# A nanobody interface on an archaeal leucine-responsive regulatory protein

## The site

A helical phenylalanine, with glutamates close by, marks the site studied here on the leucine-responsive regulatory protein from Euryarchaeota. The binder is a nanobody, numbered sequentially along its chain and not by an antibody scheme.

Target sequence: MDEIDDAILRELQKDGRMSMAELGSMLGIAPSTVFKRIEKLKNAGILERFTIVINQKCFEHTLVAFLNVRVHPDGKPEVEEFMRSLPSILELYEVLEPGDFFVKVRVQNISELKRSVLVPLSGLPGVRDIQTIISVRKVKEQT

Starting nanobody: QVQLQESGGGLVQAGGSLRLSCAASGNPELLPLMGWYRQAPGKEREFVAAIKTSGITFYADSVKGRFTISRDNAKNTVYLQMNSLKPEDTAVYYCASIAYDYWGQGTQVTVSS

Predicted complex (target, then binder):
């Protein structure tokens, strides 16, 4: 990855809608060269996807929680499959310590967290324990 | 939006069977994980069973082997076959779209000894 690739990535991070012509003009290279560079970055797995950044105030009526879930070894696949089925689970990691899974959840309120996540999860025979951390404010999150 | 309507509750003697039904209407994209909860008087609501659109099922330890959850995706209907009923199964049974926190009004199941 060279200085031209770096510049392409930096400009696309600022505005993911920039055209090949705009990037080419800005960088002093042909649009076809920009296209080839971007395709190379995609094929190498360096440029994965385009996304948006949203003002988090649009989520001011939601709750983010983190769970540590301890499971019996025999029940681990079933618990994982159940958690995969929950769209309110944003991130799911198998961890070494503490617990067996670390989970990020977004729901509307504590009642939804209990009914849709904690109660059914704790009802599964594989689950030993769930420790819950309720966030009060997102200070920083970098994508 | 989703509306859930339970049926099939009632009074049954211990060792008997009941079949609960839950008809869902509304947006079918909100039904990927359907299930049943129950609440006995003075107790917390507890998970009973769940089923994915794919047919994969989950059961609470207390009902495993006795209860069977199933679904008919064409009719958007979920069923709970309850066999070998015990007095401890007495509760109001709620149908839910678990993933999106939609609930029915509940149906009473009473198991006499």
């Amino acid at each position: 990855m060279d200085e031209i690739d770096d510049a392409i990535l930096r400009e696309l991070q600022k505005d993911g809608r920039m055209s090949m012509a705009e990037l080419g003009s800005m960088l002093g290279i042909a649009p076809s060269t920009v296209f080839k560079r971007i395709e190379k970055l995609k094929n190498a797995g360096i440029l994965e996807r385009f996304t948006i950044v949203i003002n988090q105030k649009c989520f001011e009526h939601t709750l983010v929680a983190f769970l540590n879930v301890r499971v019996h070894p025999d029940g681990k696949p079933e618990v994982e499959e159940f958690m995969r089925s929950l769209p309110s689970i944003l991130e799911l990691y198998e961890v070494l310590e503490p617990g067996d899974f670390f989970v990020k959840v977004r729901v509307q309120n504590i009642s939804e967290l209990k009914r849709s996540v904690l109660v059914p999860l704790s009802g599964l025979p594989g689950v030993r324990d769930i420790q819950t951390i309720i966030s009060v404010r997102k200070v920083k999150e970098q994508t | 939006q989703v509306q859930l309507q339970e049926s099939g509750g009632g009074l049954v003697q211990a060792g008997g069977s009941l079949r609960l039904s839950c008809a869902a209407s509304g947006n079918p994209e909100l039904l990927p994980l359907m299930g049943w909860y129950r609440q006995a008087p003075g107790k917390e609501r507890e998970f009973v069973a769940a089923i994915k659109t794919s047919g994969i099922t989950f059961y609470a330890d207390s009902v495993k082997g006795r209860f069977t959850i199933s679904r008919d995706n064409a009719k958007n209907t979920v069923y709970l076959q309850m066999n070998s009923l015990k007095p401890e199964d007495t509760a109001v049974y709620y149908c839910a779209s678990i993933a999106y926190d939609y609930w029915g009004q509940g149906t009473q199941v009473t198991v006499s000894s």

All structures and effects here are computed, and none has been confirmed by experiment.

In the starting model, target Phe82 lies against binder Leu33 and Phe58, while target Glu81 forms a salt bridge with binder Lys52. The nanobody's CDR3 loop reaches target Pro87, Glu112, Arg115 and Ser116, and its framework covers target Val119 and Pro120. Every mutation is in the nanobody, and each mutant is compared with the parent sequence, meaning the best design up to that point.

## Packing by the CDR loops

Assuming the binder acquires Met34Ile + Ile56Thr, the complex is predicted to be far less stable. In the parent, Met34 of CDR1 has no steady target contact, and Ile56 of CDR2 rests against target Glu81. The mutant cannot be placed reliably. Threonine may offer too little packing surface, or isoleucine may disturb the nanobody's own fold, and the pair does not separate these possibilities.

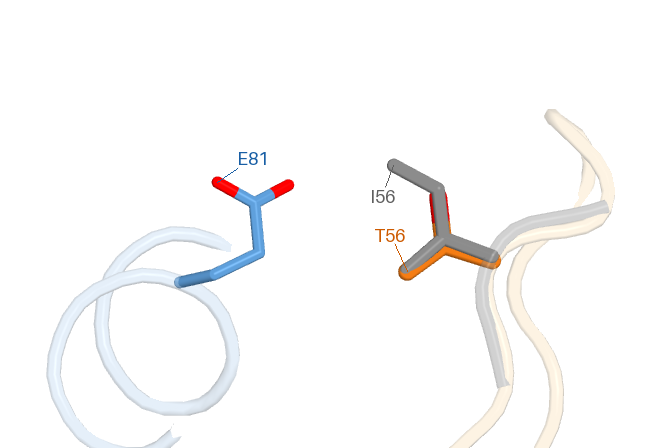
Ile56Thr, overlaid on the parent's pose beside target Glu81, with the old side chain gray, the new one orange and target residues blue. Here and below, any dashes link polar atoms that lie close in one sampled model; the text goes by what most predictions agree on, which may be fewer bonds.

When Leu33Tyr + Ile98Leu is applied, modelled contact with the target weakens sharply. Binder Leu33 sits against target Phe82, while Ile98 in CDR3 touches target Ser116 and hydrogen-bonds to it through the backbone. No dependable arrangement emerges for the mutant. Tyrosine's larger ring may crowd Phe82, although the altered branching at position 98 could also matter.

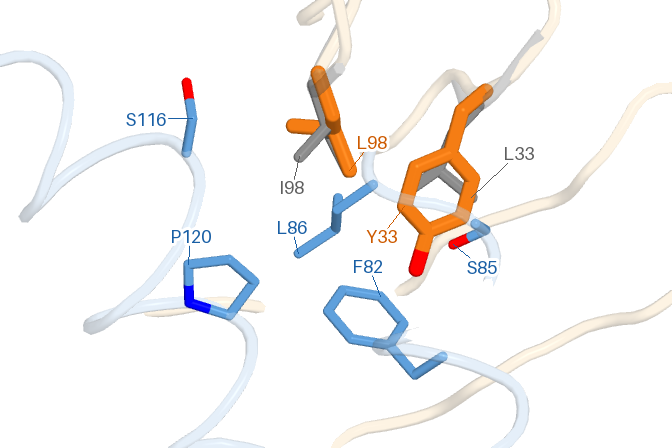
Ile98Leu and Leu33Tyr, overlaid on the parent's pose, with target Phe82, Ser85, Leu86, Ser116 and Pro120.

Phe58Val + Asp101His greatly weakens the predicted interaction. Binder Phe58 in CDR2 spans target Glu78, Glu81, Phe82 and Leu124. Binder Asp101 in CDR3 forms a salt bridge with target Arg115 and a hydrogen bond with Ser116, despite lying near the like-charged Glu112. The mutant gives up both a broad ring and a negative charge, and either loss could explain its uncertain placement.

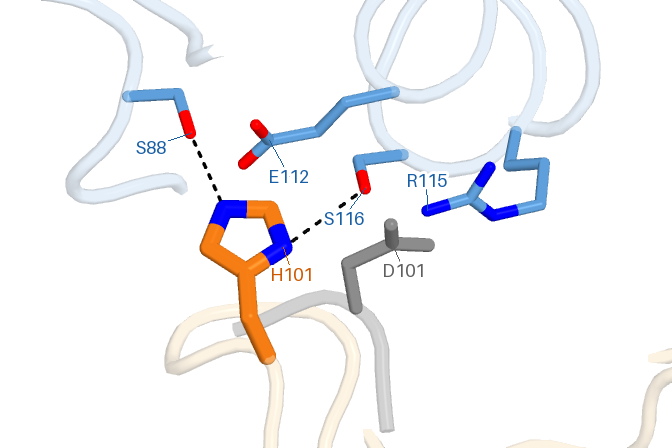
Asp101His with target Ser88, Glu112, Arg115 and Ser116.

Should Tyr100Thr be made, recognition of the target is expected to deteriorate severely. Binder Tyr100 in CDR3 lies against Pro87 in a target loop, and with threonine the model finds no convincing complex. Aromatic rings pack well on proline, and a short polar side chain probably cannot replace that surface.

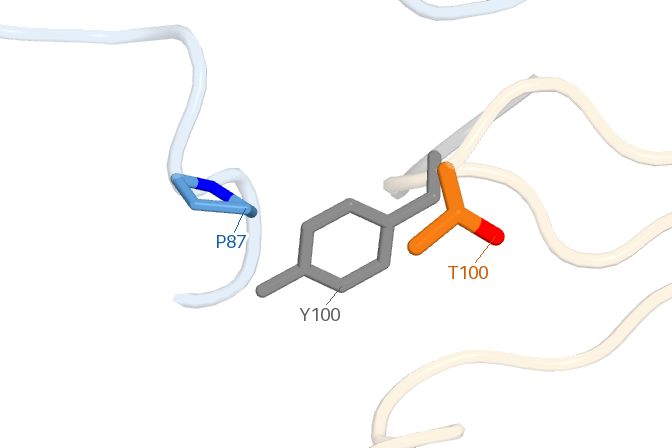
Tyr100Thr, overlaid on the parent's pose, beside target Pro87.

## The charged patches and Ser85

Ile56Arg + Asp101Glu gives a better predicted binder and becomes the parent sequence. Binder Arg56 keeps isoleucine's packing against target Glu81 and adds salt bridges to Glu78 and Glu81. Binder Glu101 retains the bridge to target Arg115 and the hydrogen bond to Ser116, while the unfavorable approach to Glu112 eases. Both changes plausibly improve the match of charges, so neither can take sole credit.

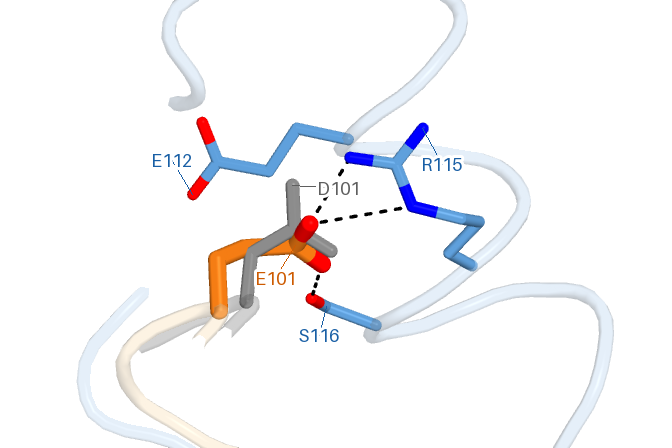
Asp101Glu with target Glu112, Arg115 and Ser116.

The Lys52Leu variant is predicted to bind far less tightly than the parent sequence. In this parent, Lys52 of CDR2 packs against target Ser85 and no longer bridges to Glu81. Leucine only grazes those target residues, suggesting that the shorter, uncharged side chain fits loosely in this setting.

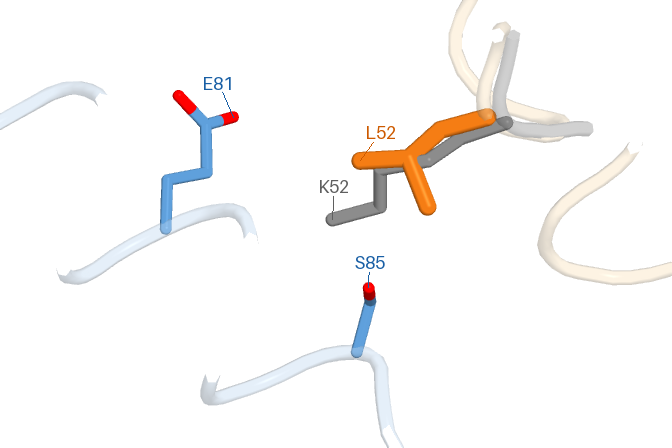
Lys52Leu with target Glu81 and Ser85.

With Leu30Asp + Lys52Leu, the modelled complex is much less stable. Binder Leu30 in CDR1 makes no lasting contact with the target, and the mutant has no reliable binding position. Lys52Leu is already costly alone, and an aspartate at position 30 does not compensate.

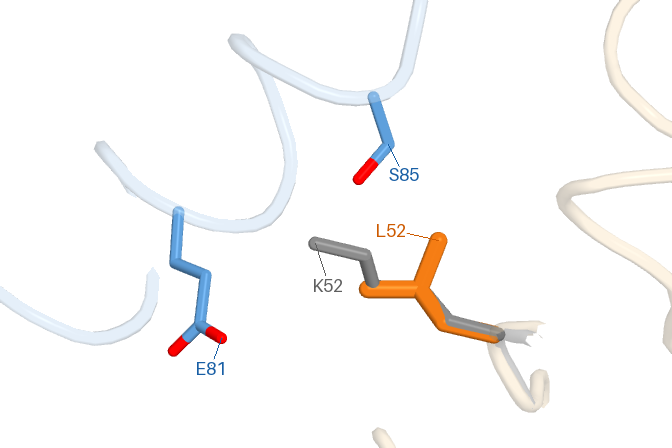
Lys52Leu, overlaid on the parent's pose, with target Glu81 and Ser85.

When Pro32Asp + Lys52Leu is applied, predicted contact with the target strengthens, and both mutations are carried forward. Binder Leu52 now packs against target Ser85, as lysine does in the parent. Comparison with Lys52Leu alone shows that Asp32 makes the difference, yet neither proline nor aspartate at this CDR1 position steadily touches the target. Removing proline may let the loop settle differently, but the contacts do not establish a mechanism.

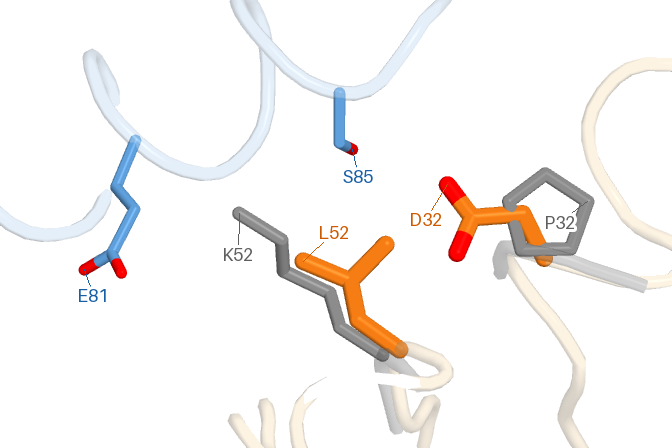
Lys52Leu and Pro32Asp with target Glu81 and Ser85.

## CDR3 beside Pro87 and Arg115

Tyr100Asp + Glu101Arg strongly weakens the computed interaction. Binder Asp100 loses the tyrosine's contact with target Pro87. Binder Glu101 rests against target Glu112 and Arg115 in this parent, whereas Arg101 forms a salt bridge with Glu112 and a hydrogen bond with Gln108. These new bonds do not save the mutant. Loss of the ring is a plausible cause, as with Tyr100Thr, though the charge reversal may contribute.

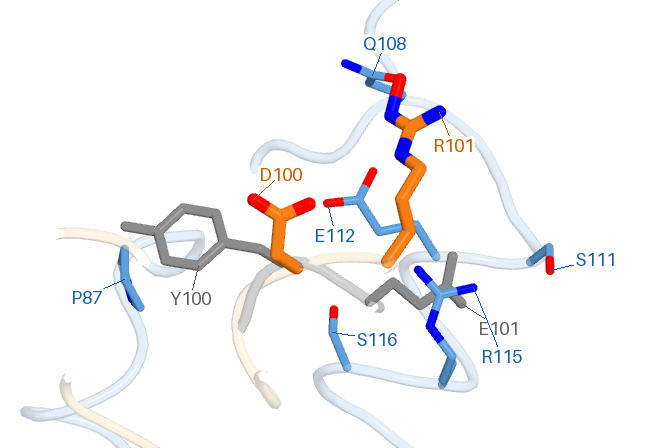
Glu101Arg and Tyr100Asp with target Pro87, Gln108, Glu112, Arg115 and Ser116.

Should Glu101Ser be made, predicted recognition continues essentially unaltered, and the parent is kept. Serine gives up the packing against target Glu112 and Arg115, merely brushing them and Ser116. This tolerance suggests that position 101 needs neither a long side chain nor a charge in this background.

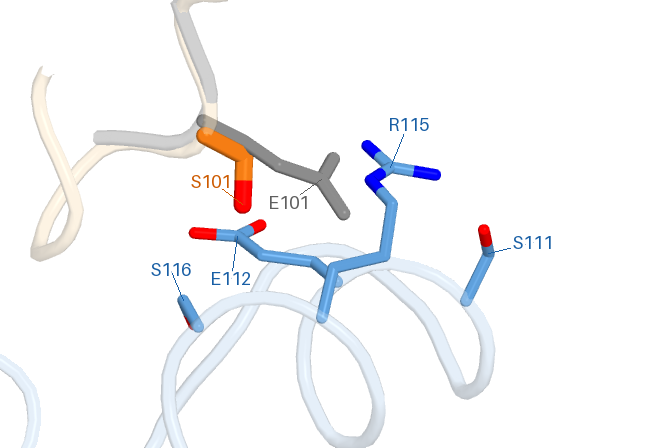
Glu101Ser with target Ser111, Glu112, Arg115 and Ser116.

## Phe82 and the neighboring loop

Tyr59Pro yields a better predicted binder and enters the parent sequence. Both side chains at this CDR2 position only skim the target near Leu124 and Pro125. The notable changes lie nearby: binder Asp61 gains a backbone-to-backbone hydrogen bond with target Gly123, while binder Phe58 loses contact with target Leu124. Proline restricts the backbone and may hold this segment in a shape that suits the new bond.

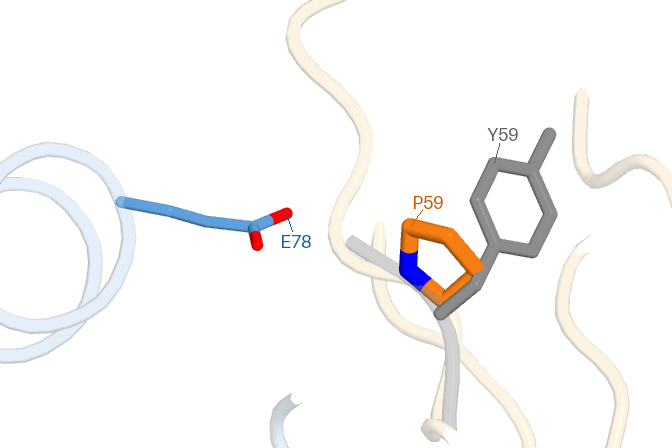
Tyr59Pro beside target Glu78.

The Leu33Trp variant is expected to bind much less tightly than the parent sequence. Tryptophan keeps leucine's contact with target Phe82 and also reaches Leu86, so the contacts alone do not explain the decline. The bulky ring may strain the fit of the surrounding interface.

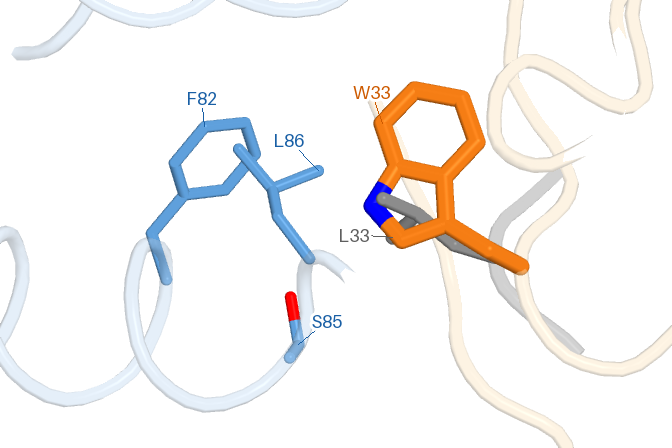
Leu33Trp with target Phe82, Ser85 and Leu86.

Assuming the binder acquires Phe58Val + Glu101Thr, the complex is predicted to lose much of its stability. In the parent, binder Phe58 covers target Glu78, Glu81 and Phe82, and binder Glu101 touches only target Glu112. The mutant's placement is uncertain. Because serine is tolerated at 101, the missing ring is the likelier cause, although this pair does not isolate it.

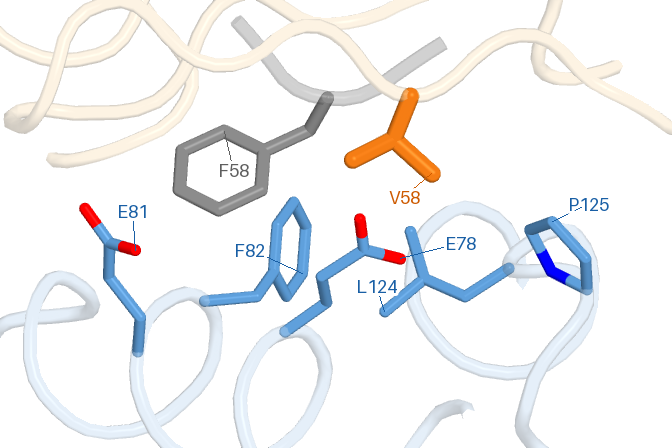
Phe58Val with target Glu78, Glu81, Phe82, Leu124 and Pro125.

When Leu33Asn + Glu101Arg is applied, modelled contact weakens drastically, and no trustworthy complex results. Asparagine puts a polar amide where leucine meets the nonpolar ring of target Phe82. Arginine replaces the glutamate resting on target Glu112 and brings positive charge near target Arg115. Either change could be responsible.

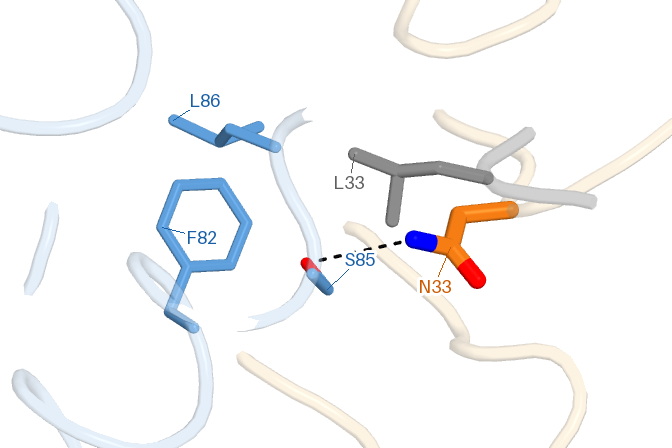
Leu33Asn with target Phe82, Ser85 and Leu86.

Phe58Thr on its own greatly weakens the predicted interaction, leaving the nanobody without a well-defined position. Threonine is probably too small to cover target Phe82 and the nonpolar stems of Glu78 and Glu81 as phenylalanine does. This single mutation supports the inference that both Phe58Val mutants also suffer from losing the ring.

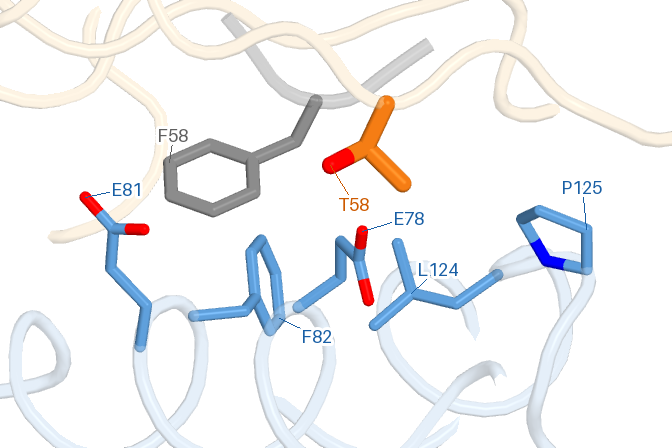
Phe58Thr with target Glu78, Glu81, Phe82, Leu124 and Pro125.

## Glu81 and the Glu112 helix

Should Arg56Met + Pro59Leu be made, predicted recognition deteriorates sharply. Binder Met56 still packs against target Glu81 but cannot form arginine's salt bridge. Leu59, like proline, hardly touches the target, and farther away binder Ile98 loses its backbone hydrogen bond to target Ser116. The lost charge, a freer backbone or both may shift the nanobody's fit.

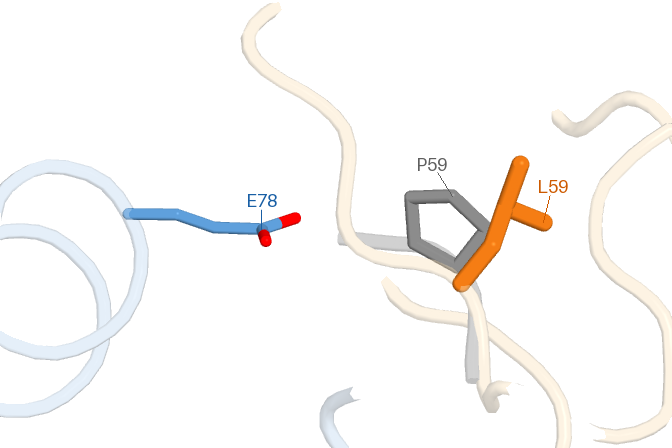
Pro59Leu beside target Glu78.

Arg56Thr + Glu101Gly gives a worse predicted binder. Binder Thr56 keeps the packing against target Glu81 but trades the salt bridge for a hydrogen bond. Binder Gly101 loses contact with target Glu112 and just grazes Ser116. A neutral hydroxyl may be a poorer partner for Glu81 than arginine, though glycine's flexibility could also carry a cost.

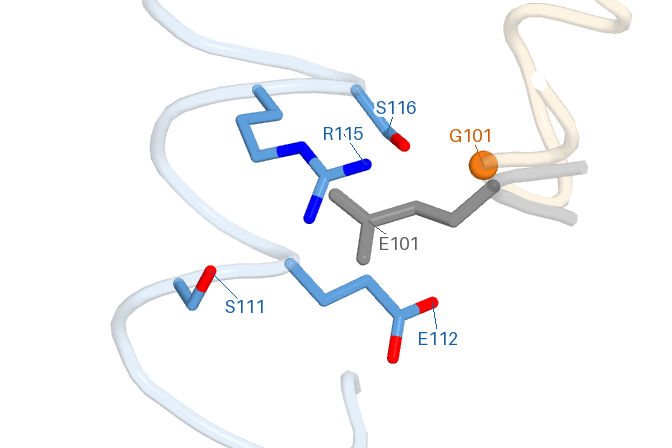
Glu101Gly with target Ser111, Glu112, Arg115 and Ser116.

The Glu101Asp variant is predicted to bind about as well as the parent sequence, which is retained. Aspartate keeps the contact with target Glu112 and restores a salt bridge to Arg115, with no clear benefit. This hints that Arg56 drives the earlier gain from Ile56Arg + Asp101Glu, although the background has since changed.

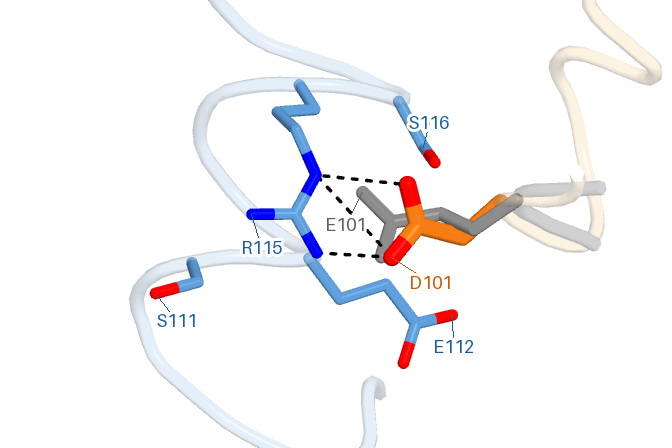
Glu101Asp with target Ser111, Glu112, Arg115 and Ser116.

## What the target wants from a binder

The best design overall carries Pro32Asp + Lys52Leu + Ile56Arg + Tyr59Pro + Asp101Glu. It is predicted to bind far better than the starting nanobody, and its interface is modelled with confidence.

Final nanobody: QVQLQESGGGLVQAGGSLRLSCAASGNPELLDLMGWYRQAPGKEREFVAAILTSGRTFPADSVKGRFTISRDNAKNTVYLQMNSLKPEDTAVYYCASIAYEYWGQGTQVTVSS

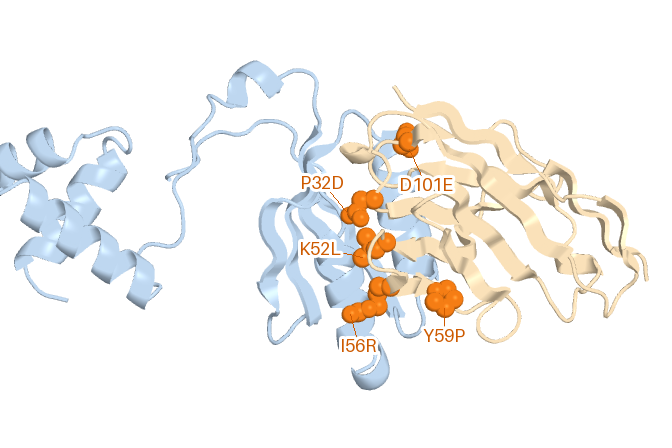
The whole final complex, with the target pale blue, the binder pale orange and the side chains that differ from the start shown as orange spheres.

The predictions favor close nonpolar packing around target Phe82, supplied by a medium-sized leucine at binder position 33 and an aromatic ring at 58. They also favor an aromatic ring at binder position 100 against target Pro87, and a long, positive side chain at 56 facing target Glu81. Binder Pro59 appears to help through backbone shape, and Leu52 against target Ser85 is favored only in the company of Asp32. Position 101 is more permissive, with glutamate, aspartate and serine faring similarly.

The modelled interface also includes binder Ile98 against target Ser116, and framework residues that are never varied. Binder Tyr37 and Phe47 cover target Val119, binder Trp103 lies against target Arg115, and binder Glu44 forms a salt bridge with target Lys114.

The predictions disfavor small side chains at binder positions 58 and 100, tryptophan at 33, and Leu52 without Asp32. With less certainty, because these changes appear only in pairs, they also disfavor tyrosine or asparagine at 33, loss of the positive charge at 56, and arginine at 101.